# Tuning a helical minibinder against ribosomal protein bL25

An arginine in a surface loop is the most distinctive residue of this site on large ribosomal subunit protein bL25 from Microthrixaceae. Nearby lie strands carrying an isoleucine, a tyrosine and two aspartates, and a proline-rich loop. All structures and outcomes here came from a structural model, so they are likely but unverified predictions.

Target: MSQQTETIPLTAQVRTETGSGAAIREREEGRIPGILYGLDKPPVPISVERSDLRQALATEHGENAMLTLTAGDETVPVIVKDMQRHPVRRNVTHLDLQRVSATQMITVVVPLYLVGTAKDVIAQGGMVERKLSNIKVKVRADSVPERIEADISGLSVGQSLQVKDLGLTSDIKVLTDGRKAVASAHLTRAAVVATNAAEGEGEAEDEAESEEDSD

Starting 63-residue binder: GLSKEEIKKLSPDEFAEYLKENGLTPPQDEDIYVMQSKMLARKYDVSLEDTMIALWKYRKENR

Backbone model:
């Protein structure tokens, strides 16, 4: 089992033509146009074979993997800083690769996954609503987490889990505002209707939207 | 300033000079550099690659 960040090789061609027409031609040839930048070096227009990119990103680290890029005479560690996707077909149309050193602190957007079960919320007829799907962090290039898990087990109705509450290690510098909610817990409409009926006030017509609770 | 059609015909060096003449402050941070490049590429309808090359040259000249 590896104890260090593993790099995955990726080969790119250096492009001499840029612009929308050139990019379309690259894509028609089965390549993804992109740009290589970083480490205070000139940016280099590149293209990569679509199959090679798919293979490079088919690891447990996914799109956050550090790659060893060969582009012309240059071989350098890179990260995938951004990928542009076609809005309908969802295939990658453009690739941003940032040159990095292993210990360099870089800014990345990391997906948030809600984990655990909010038993107190469920017991009261409530539900947890996701408010954020990712956060922006600054981490070492060789230590980018694939995802951040947000434990909702301790939530109660009326509470929110905030970014500051995630308990992330000091290795991860959170850039997203710590006061933003990751998830919040609230009563369902069915639970509100049941509460009002138990109070006997006779206003159930205003809260009879139980169809939204079916499932 | 120049029209979008005129801007698209500029070489990277000419585009860098255009950006300088229009008062753009050269970025020092890589994240800002990329963000600014994407905004300018969209604003002027120039490829991201050409925009990043132009902004890089402008940044280098102001070091």
């Amino acid at each position: 089992m590896s104890q260090q960040t593993e790099t995955i090789p990726l080969t790119a061609q250096v492009r001499t033509e840029t612009g929308s027409g050139a990019a379309i031609r690259e894509r028609e040839e089965g390549r993804i146009p992109g740009i290589l930048y970083g480490l205070d070096k000139p940016p280099v227009p590149i293209s990569v074979e679509r199959s090679d990119l798919r293979q490079a990103l088919a690891t447990e680290h996914g799109e956050n993997a550090m790659l060893t890029l060969t582009a012309g005479d240059e071989t350098v560690p890179v990260i995938v800083k951004d990928m542009q996707r076609h809005p309908v077909r969802r295939n990658v149309t453009h690739l941003d690769l940032q040159r990095v050193s292993a210990t360099q602190m870089i800014t990345v957007v990391v997906p948030l996954y809600l984990v655990g079960t909010a038993k107190d919320v469920i017991a009261q007829g409530g539900m947890v609503e996701r408010k954020l799907s990712n956060i922006k962090v600054k981490v070492r290039a060789d230590s980018v987490p694939e995802r951040i898990e947000a434990d909702i087990s301790g939530l109660s109705v009326g509470q929110s889990l905030q970014v500051k509450d995630l308990g992330l290690t000091s290795d991860i510098k959170v850039l997203t505002d710590g006061r933003k909610a990751v998830a919040s817990a609230h009563l369902t409409r069915a639970a509100v209707v049941a509460t009002n009926a138990a109070e006997g006030e006779g206003e159930a017509e205003d809260e009879a939207e139980s169809e939204e609770d079916s499932d | 300033g120049l029209s979008k059609e005129e801007i698209k015909k500029l070489s990277p060096d000419e585009f860098a000079e255009y950006l300088k003449e229009n008062g753009l402050t050269p970025p020092q941070d890589e994240d800002i550099y990329v963000m600014q490049s994407k905004m300018l590429a969209r604003k002027y309808d120039v490829s991201l690659e050409d925009t990043m090359i132009a902004l890089w040259k402008y940044r280098k000249e102001n070091r």

The binder met the target mainly through helices 3 and 4. Each step mutated the parent, meaning the best design up to that point.

## Helices 3 and 4 across the site

Step 1 combined Lys38Ser and Glu49Val. In helix 3, Lys38 had formed salt bridges with target Asp82 and Asp96. In helix 4, Glu49 had paired with target Arg15, hydrogen-bonded to His94 and rested against Thr18, Ile35 and Pro45. The variant underperformed badly in silico. Ser38 made no lasting contact, and Val49 kept only Ile35 and Pro45. Removing both charges probably did the damage, though their shares could not be separated.

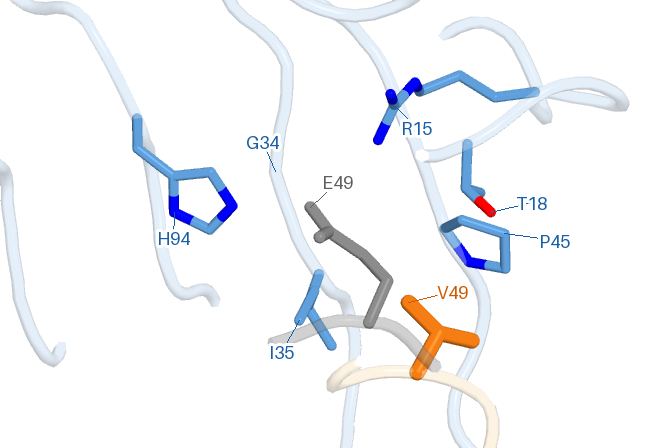
Glu49Val near target Arg15, Ile35, Pro45 and His94, with the old side chain gray, the new one orange and target residues blue. Here and below, any dashes link polar atoms that lie close in one sampled model; the text goes by what most predictions agree on, which may be fewer bonds.

Step 2 made Val34Ala, Ile53Val and Arg63Met. Val34 had touched target Tyr37, Ile53 had covered Pro43 and Pro45, and the terminal Arg63 had paired with Asp40. Predicted binding was about level, and the parent stayed. Ala34 still reached Tyr37, Val53 kept Pro43, and Met63 only grazed Asp40, suggesting some slack at these positions.

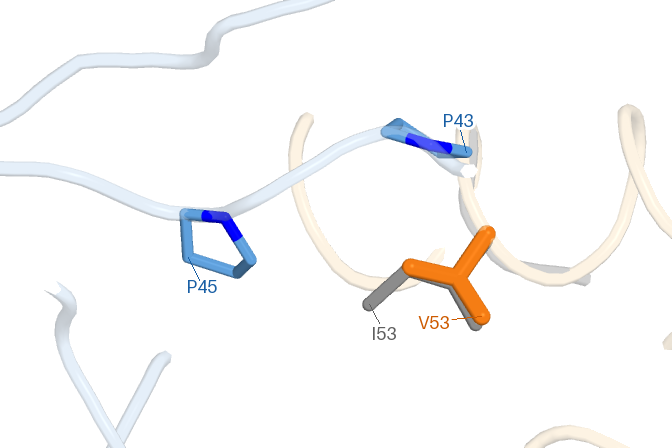
Ile53Val beside target Pro43 and Pro45.

Step 3 brought Glu30Asp, Leu48Ala and Glu49Met. Glu30 had brushed the target around Tyr37 and Gln98, Leu48 had skimmed His94 and Asp96, and Glu49 had held Arg15. This design was expected to be a weaker binder. Asp30 gained contact with Tyr37 and a hydrogen bond to Gln98, while Ala48 lost touch. Met49 lay along Ile35 and Pro43 through Pro45, but that packing apparently could not replace the carboxylate's polar bonds.

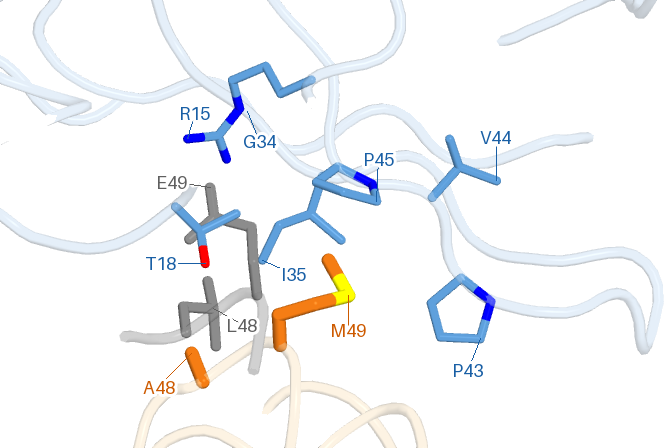
Glu49Met and Leu48Ala near target Arg15, Thr18, Ile35 and Pro45.

## The proline-rich loop and Tyr37

Step 4 paired Trp56Arg with Arg63Asn. Trp56 had lain across target Lys41, Pro42 and Pro43, next to the salt bridge from Arg63 to Asp40. A much weaker binder was expected, and the model could not place it reliably. Since losing Arg63 had been tolerated in step 2, the tryptophan was the likelier cause. Aromatic faces suit proline rings, whereas arginine would bring positive charge near Lys41.

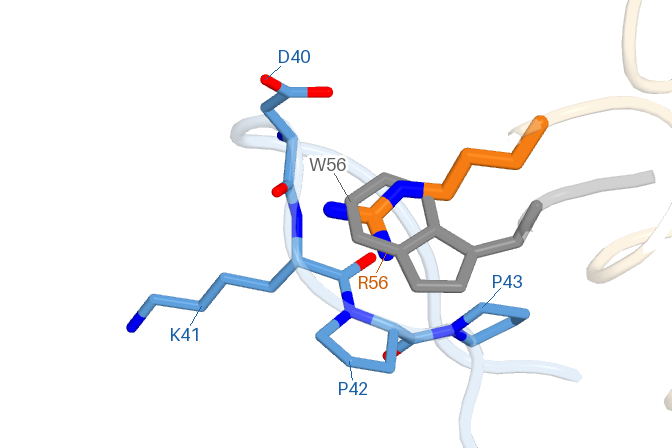
Trp56Arg at target Asp40, Lys41, Pro42 and Pro43.

Step 5 introduced Leu24Val and Glu30Leu. Leu24, in a loop, had no regular target contact, and Glu30 had only grazed Tyr37 through Asp40 and Gln98. The pair outperformed the parent in silico, and both mutations were carried forward. Leu30 settled against Tyr37 and Gln98, while Val24 stayed off the target. A nonpolar partner for the tyrosine ring plausibly helped, although neither mutation was tested alone. The gain came despite losing the bonds from binder Asp31 to target Thr107 and from Arg63 to Asp40.

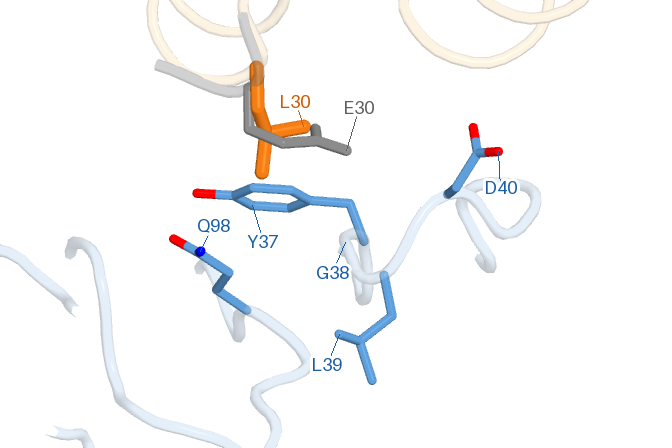
Glu30Leu beside target Tyr37, Gly38 and Gln98.

## The Arg15 loop and neighbouring strands

Step 6 made Ser47Leu, Glu49Arg and Asp50Tyr. Ser47 had skirted target Thr18 and Gly19, Glu49 had paired with Arg15, and Asp50 had hydrogen-bonded to Thr18. In silico, the result fell far below the parent. Arg49 found target Glu26 and the backbone of Glu17, Thr18 and Ile46. Tyr50 merely leaned on Thr18, and Leu47 made only glancing contacts. Binder Leu30 and Asp31 also lost their partners, suggesting that the charge reversal and added bulk had shifted helix 3.

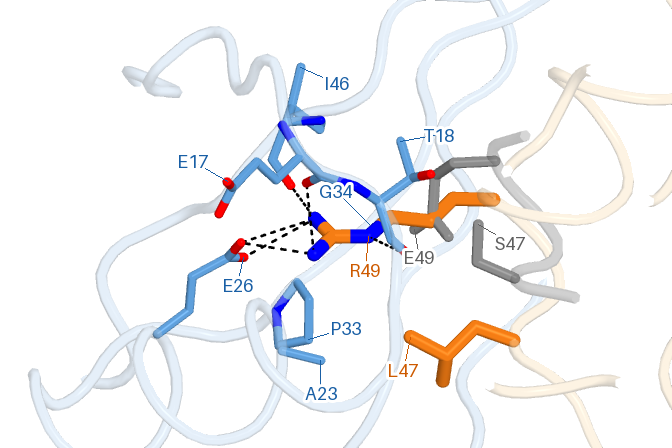
Glu49Arg and Ser47Leu near target Glu17, Thr18, Ala23 and Glu26.

Step 7 tried Asp13Lys, Val34Ile and Asp50Glu. Asp13, in helix 2, had no stable target contact, Val34 had touched Tyr37, and Asp50 had bonded to Thr18. The variant was expected to bind about as well as the parent, which was retained. Ile34 and Glu50 kept the same partners and Lys13 found none, so both interface positions seemed to accept an extra carbon.

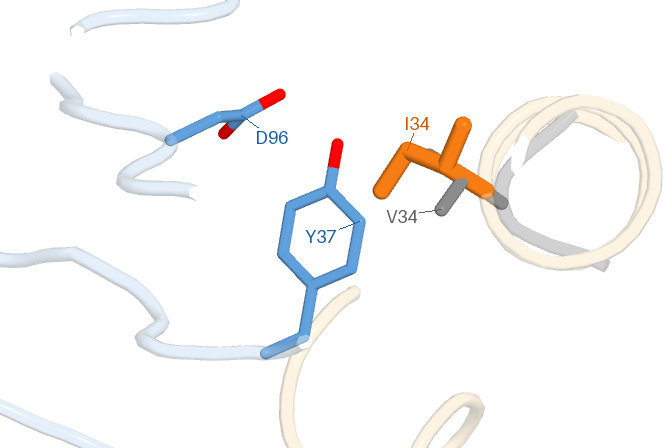
Val34Ile with target Tyr37 and Asp96.

Step 8 combined Tyr33Pro, Lys38Gly and Glu49Pro. Tyr33 had just reached target Pro43, Lys38 had bridged Asp82 and Asp96, and Glu49 had engaged Arg15 and His94. The design underperformed severely in silico, with no dependable binding position. Besides removing both charges, these mutations put proline and glycine into helices, which they tend to destabilize.

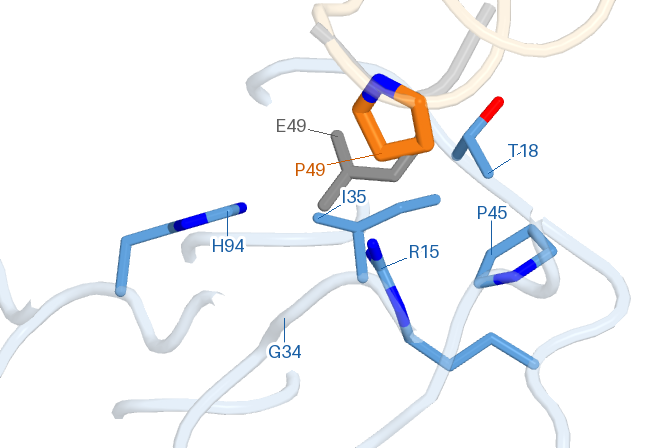
Glu49Pro near target Arg15, Thr18, Ile35 and His94.

Step 9 joined Glu49Val to Trp56Met. The glutamate had bonded to target Arg15 and His94, and the tryptophan had covered Lys41 through Pro43. This was expected to be a far weaker binder. Val49 again touched only Ile35 and Pro45, and binder Asp50 lost Thr18, as in step 1. Met56 reached Asp40, Lys41 and Pro42 but missed Pro43. Lys38 was intact this time, which strengthened the case against valine at 49, though the tryptophan's loss may also have counted.

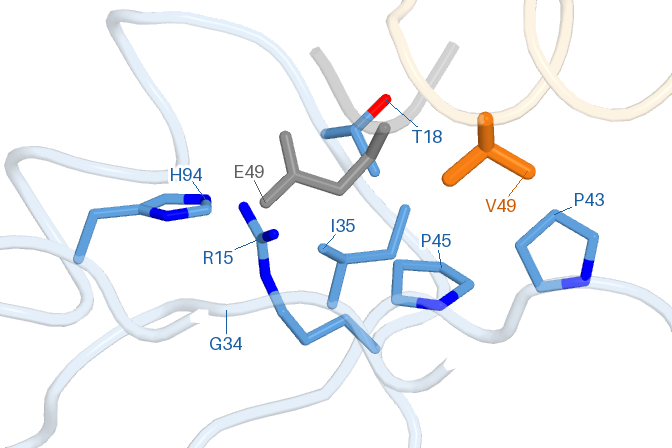
Glu49Val near target Arg15, Ile35, Pro45 and His94.

Step 10 changed adjacent residues with Glu49Leu and Asp50Pro. Between them, the two acids had bonded to target Arg15, His94 and Thr18. The variant underperformed by a wide margin in silico, and its placement was uncertain. Neither new side chain could make those bonds, and proline may have distorted helix 4.

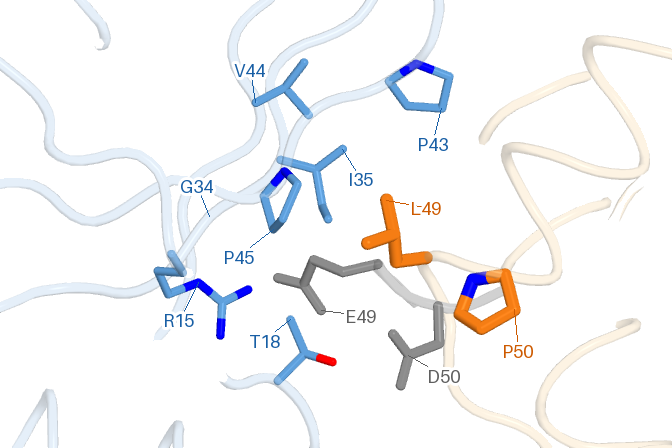
Glu49Leu and Asp50Pro near target Arg15, Thr18 and Ile35.

Step 11 made Leu48Lys, Glu49Trp and Trp56Tyr. Leu48 had lightly touched target Ile35, His94 and Asp96, Glu49 had held Arg15, and Trp56 had covered the proline-rich loop. A much weaker binder was again expected. Tyr56 kept the loop contacts, but Trp49 lay on Pro43 through Pro45 with no bond to Arg15. Lys48 met Ile35 and paired with Asp96 while Lys38 lost that partner, so the new salt bridge may only have displaced an existing one.

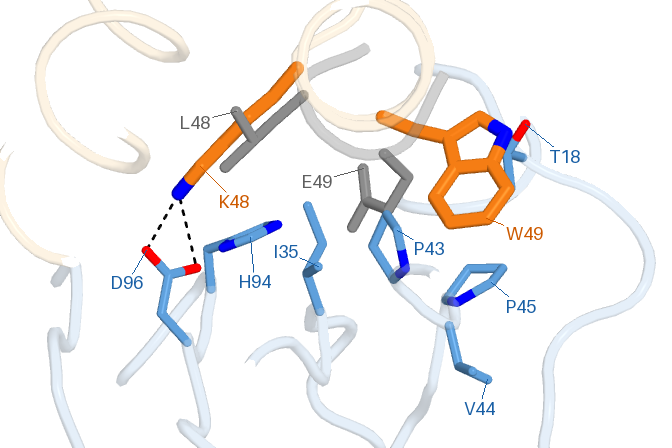
Glu49Trp and Leu48Lys near target Ile35, Pro43, Pro45 and Asp96.

Step 12 grouped Tyr33Phe, Glu49Tyr and Met52Val. Tyr33 had grazed target Pro43, Glu49 had paired with Arg15, and Met52 had spanned Ile35, Tyr37 and Pro43. The trio greatly underperformed in silico and gave no trustworthy arrangement on the target. Losing the acid at 49 was a likely cause, and valine may have been too short to fill the methionine's space.

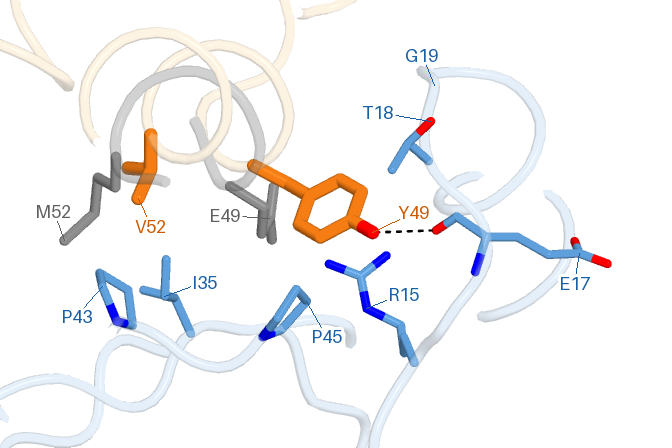
Glu49Tyr and Met52Val near target Arg15, Thr18, Ile35 and Pro43.

## The charged patches and their flanking loops

Step 13 introduced Leu30Val, Tyr33Arg and Lys38Arg. Leu30 had rested on target Tyr37 and Gln98, Tyr33 had skimmed Pro43, and Lys38 had bridged the two aspartates. Performance in silico was essentially unchanged, so the parent stayed. Arg38 preserved both salt bridges and also touched Gln84, Val30 kept only Tyr37, and Arg33 made no persistent contact. Either basic side chain seemed able to serve at 38.

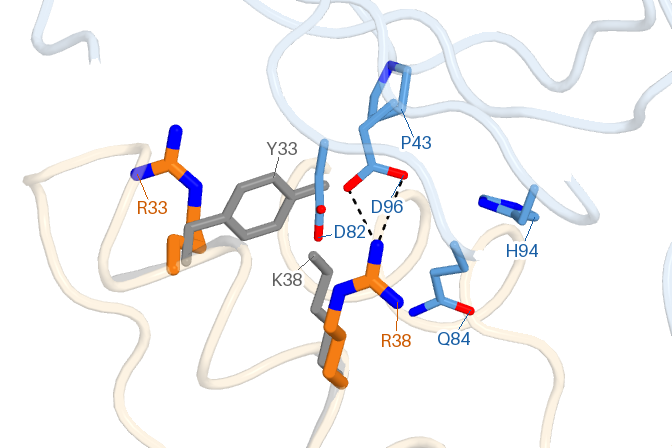
Lys38Arg and Tyr33Arg with target Pro43, Asp82, Gln84 and Asp96.

Step 14 made Pro27Ser, Glu49Asp and Tyr58Leu. Pro27, in a loop, and Tyr58, in helix 4, had no consistent target contacts. Glu49 had bonded to Arg15 and His94 and touched Thr18, Ile35 and Pro45. The variant was expected to be a stronger binder and became the parent with all three mutations. Asp49 kept every partner except Pro45, while Ser27 and Leu58 remained off the target. Binder Ser47 now touched Gly19 and Arg63 regained Asp40, although Met52 lost Pro43. The shorter acid may have seated the helix more closely, but the other mutations could have contributed through the binder's fold.

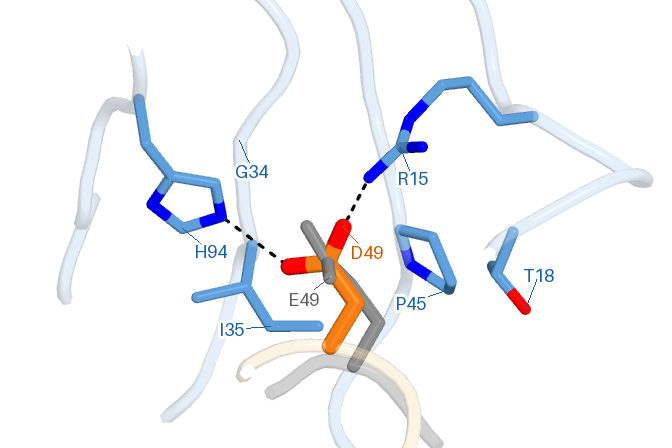
Glu49Asp beside target Arg15, Thr18, Ile35 and His94.

Step 15 paired Lys38Glu with Trp56Phe. Lys38 had bridged target Asp82 and Asp96, and Trp56 had covered Asp40 through Pro43. The design underperformed heavily in silico. Phe56 retained all of the tryptophan's partners, whereas Glu38 put negative charge close to both aspartates. Repulsion was the likeliest explanation, though a cost from the smaller ring could not be excluded.

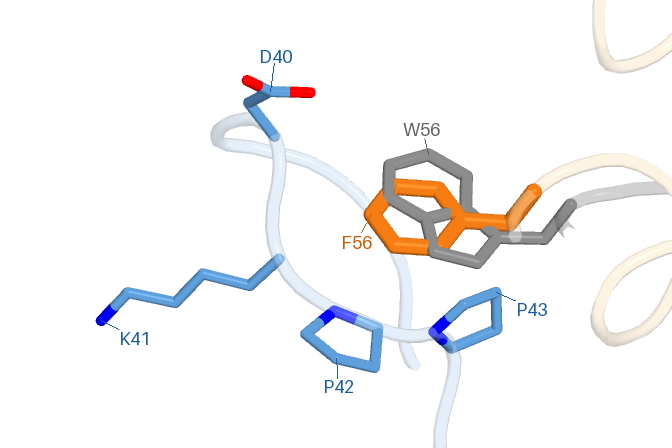
Trp56Phe against target Asp40, Lys41, Pro42 and Pro43.

Step 16 combined Lys38Met, Ser47Ile and Asp50Ser. Lys38 had paired with the target's aspartates, Ser47 had sat against Gly19, and Asp50 had bonded to Thr18. The result was expected to be a far weaker binder, and no convincing complex emerged. Methionine offered similar length without the charge, which probably mattered, and the other mutations may have disturbed the fit at the Thr18 loop.

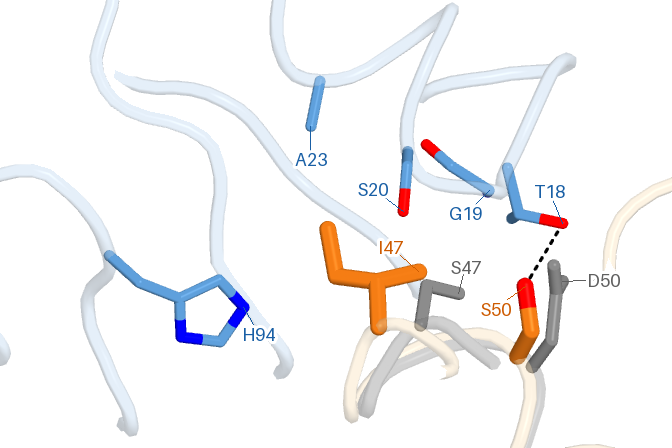
Ser47Ile and Asp50Ser near target Thr18, Gly19 and Ser20.

## The whole interface

The best design came from step 14 and carried Leu24Val, Pro27Ser, Glu30Leu, Glu49Asp and Tyr58Leu. It outperformed the starting binder in silico, and its interface was modelled with confidence.

Final binder: GLSKEEIKKLSPDEFAEYLKENGVTPSQDLDIYVMQSKMLARKYDVSLDDTMIALWKLRKENR

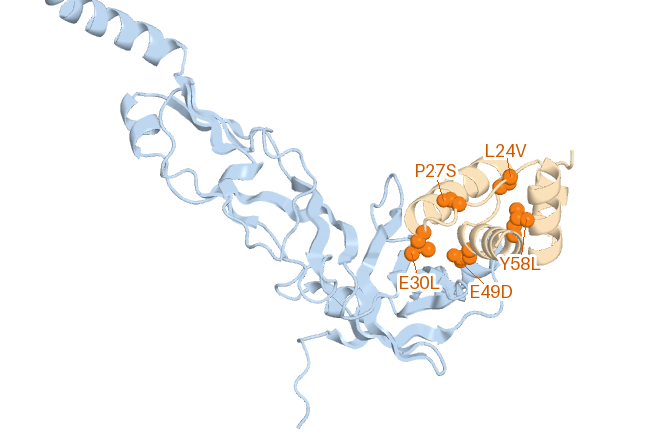
The final complex, with the target pale blue, the binder pale orange and side chains that differ from the start as orange spheres.

The predictions favored two charged anchors on the binder: an acid at 49 for target Arg15 and His94, and lysine or arginine at 38 for Asp82 and Asp96. The best design had aspartate at 49. Every variant that gave up either charge underperformed, although each carried other mutations too.

Around these anchors, the predictions favored nonpolar side chains at binder positions 30, 34, 52 and 53, covering target Tyr37, Ile35 and Pro45, with some freedom of size at 30, 34 and 53. Tryptophan remained the safest choice at 56 for the proline-rich loop, though no replacement was tested alone. An acid at 50 and a small serine at 47 suited the Thr18 loop. Binder Asp31 paired with target Lys81, while the salt bridge from Arg63 appeared optional. The things to avoid were reversing either anchor's charge, trading it for hydrophobic bulk, and putting proline or glycine in the contact helices.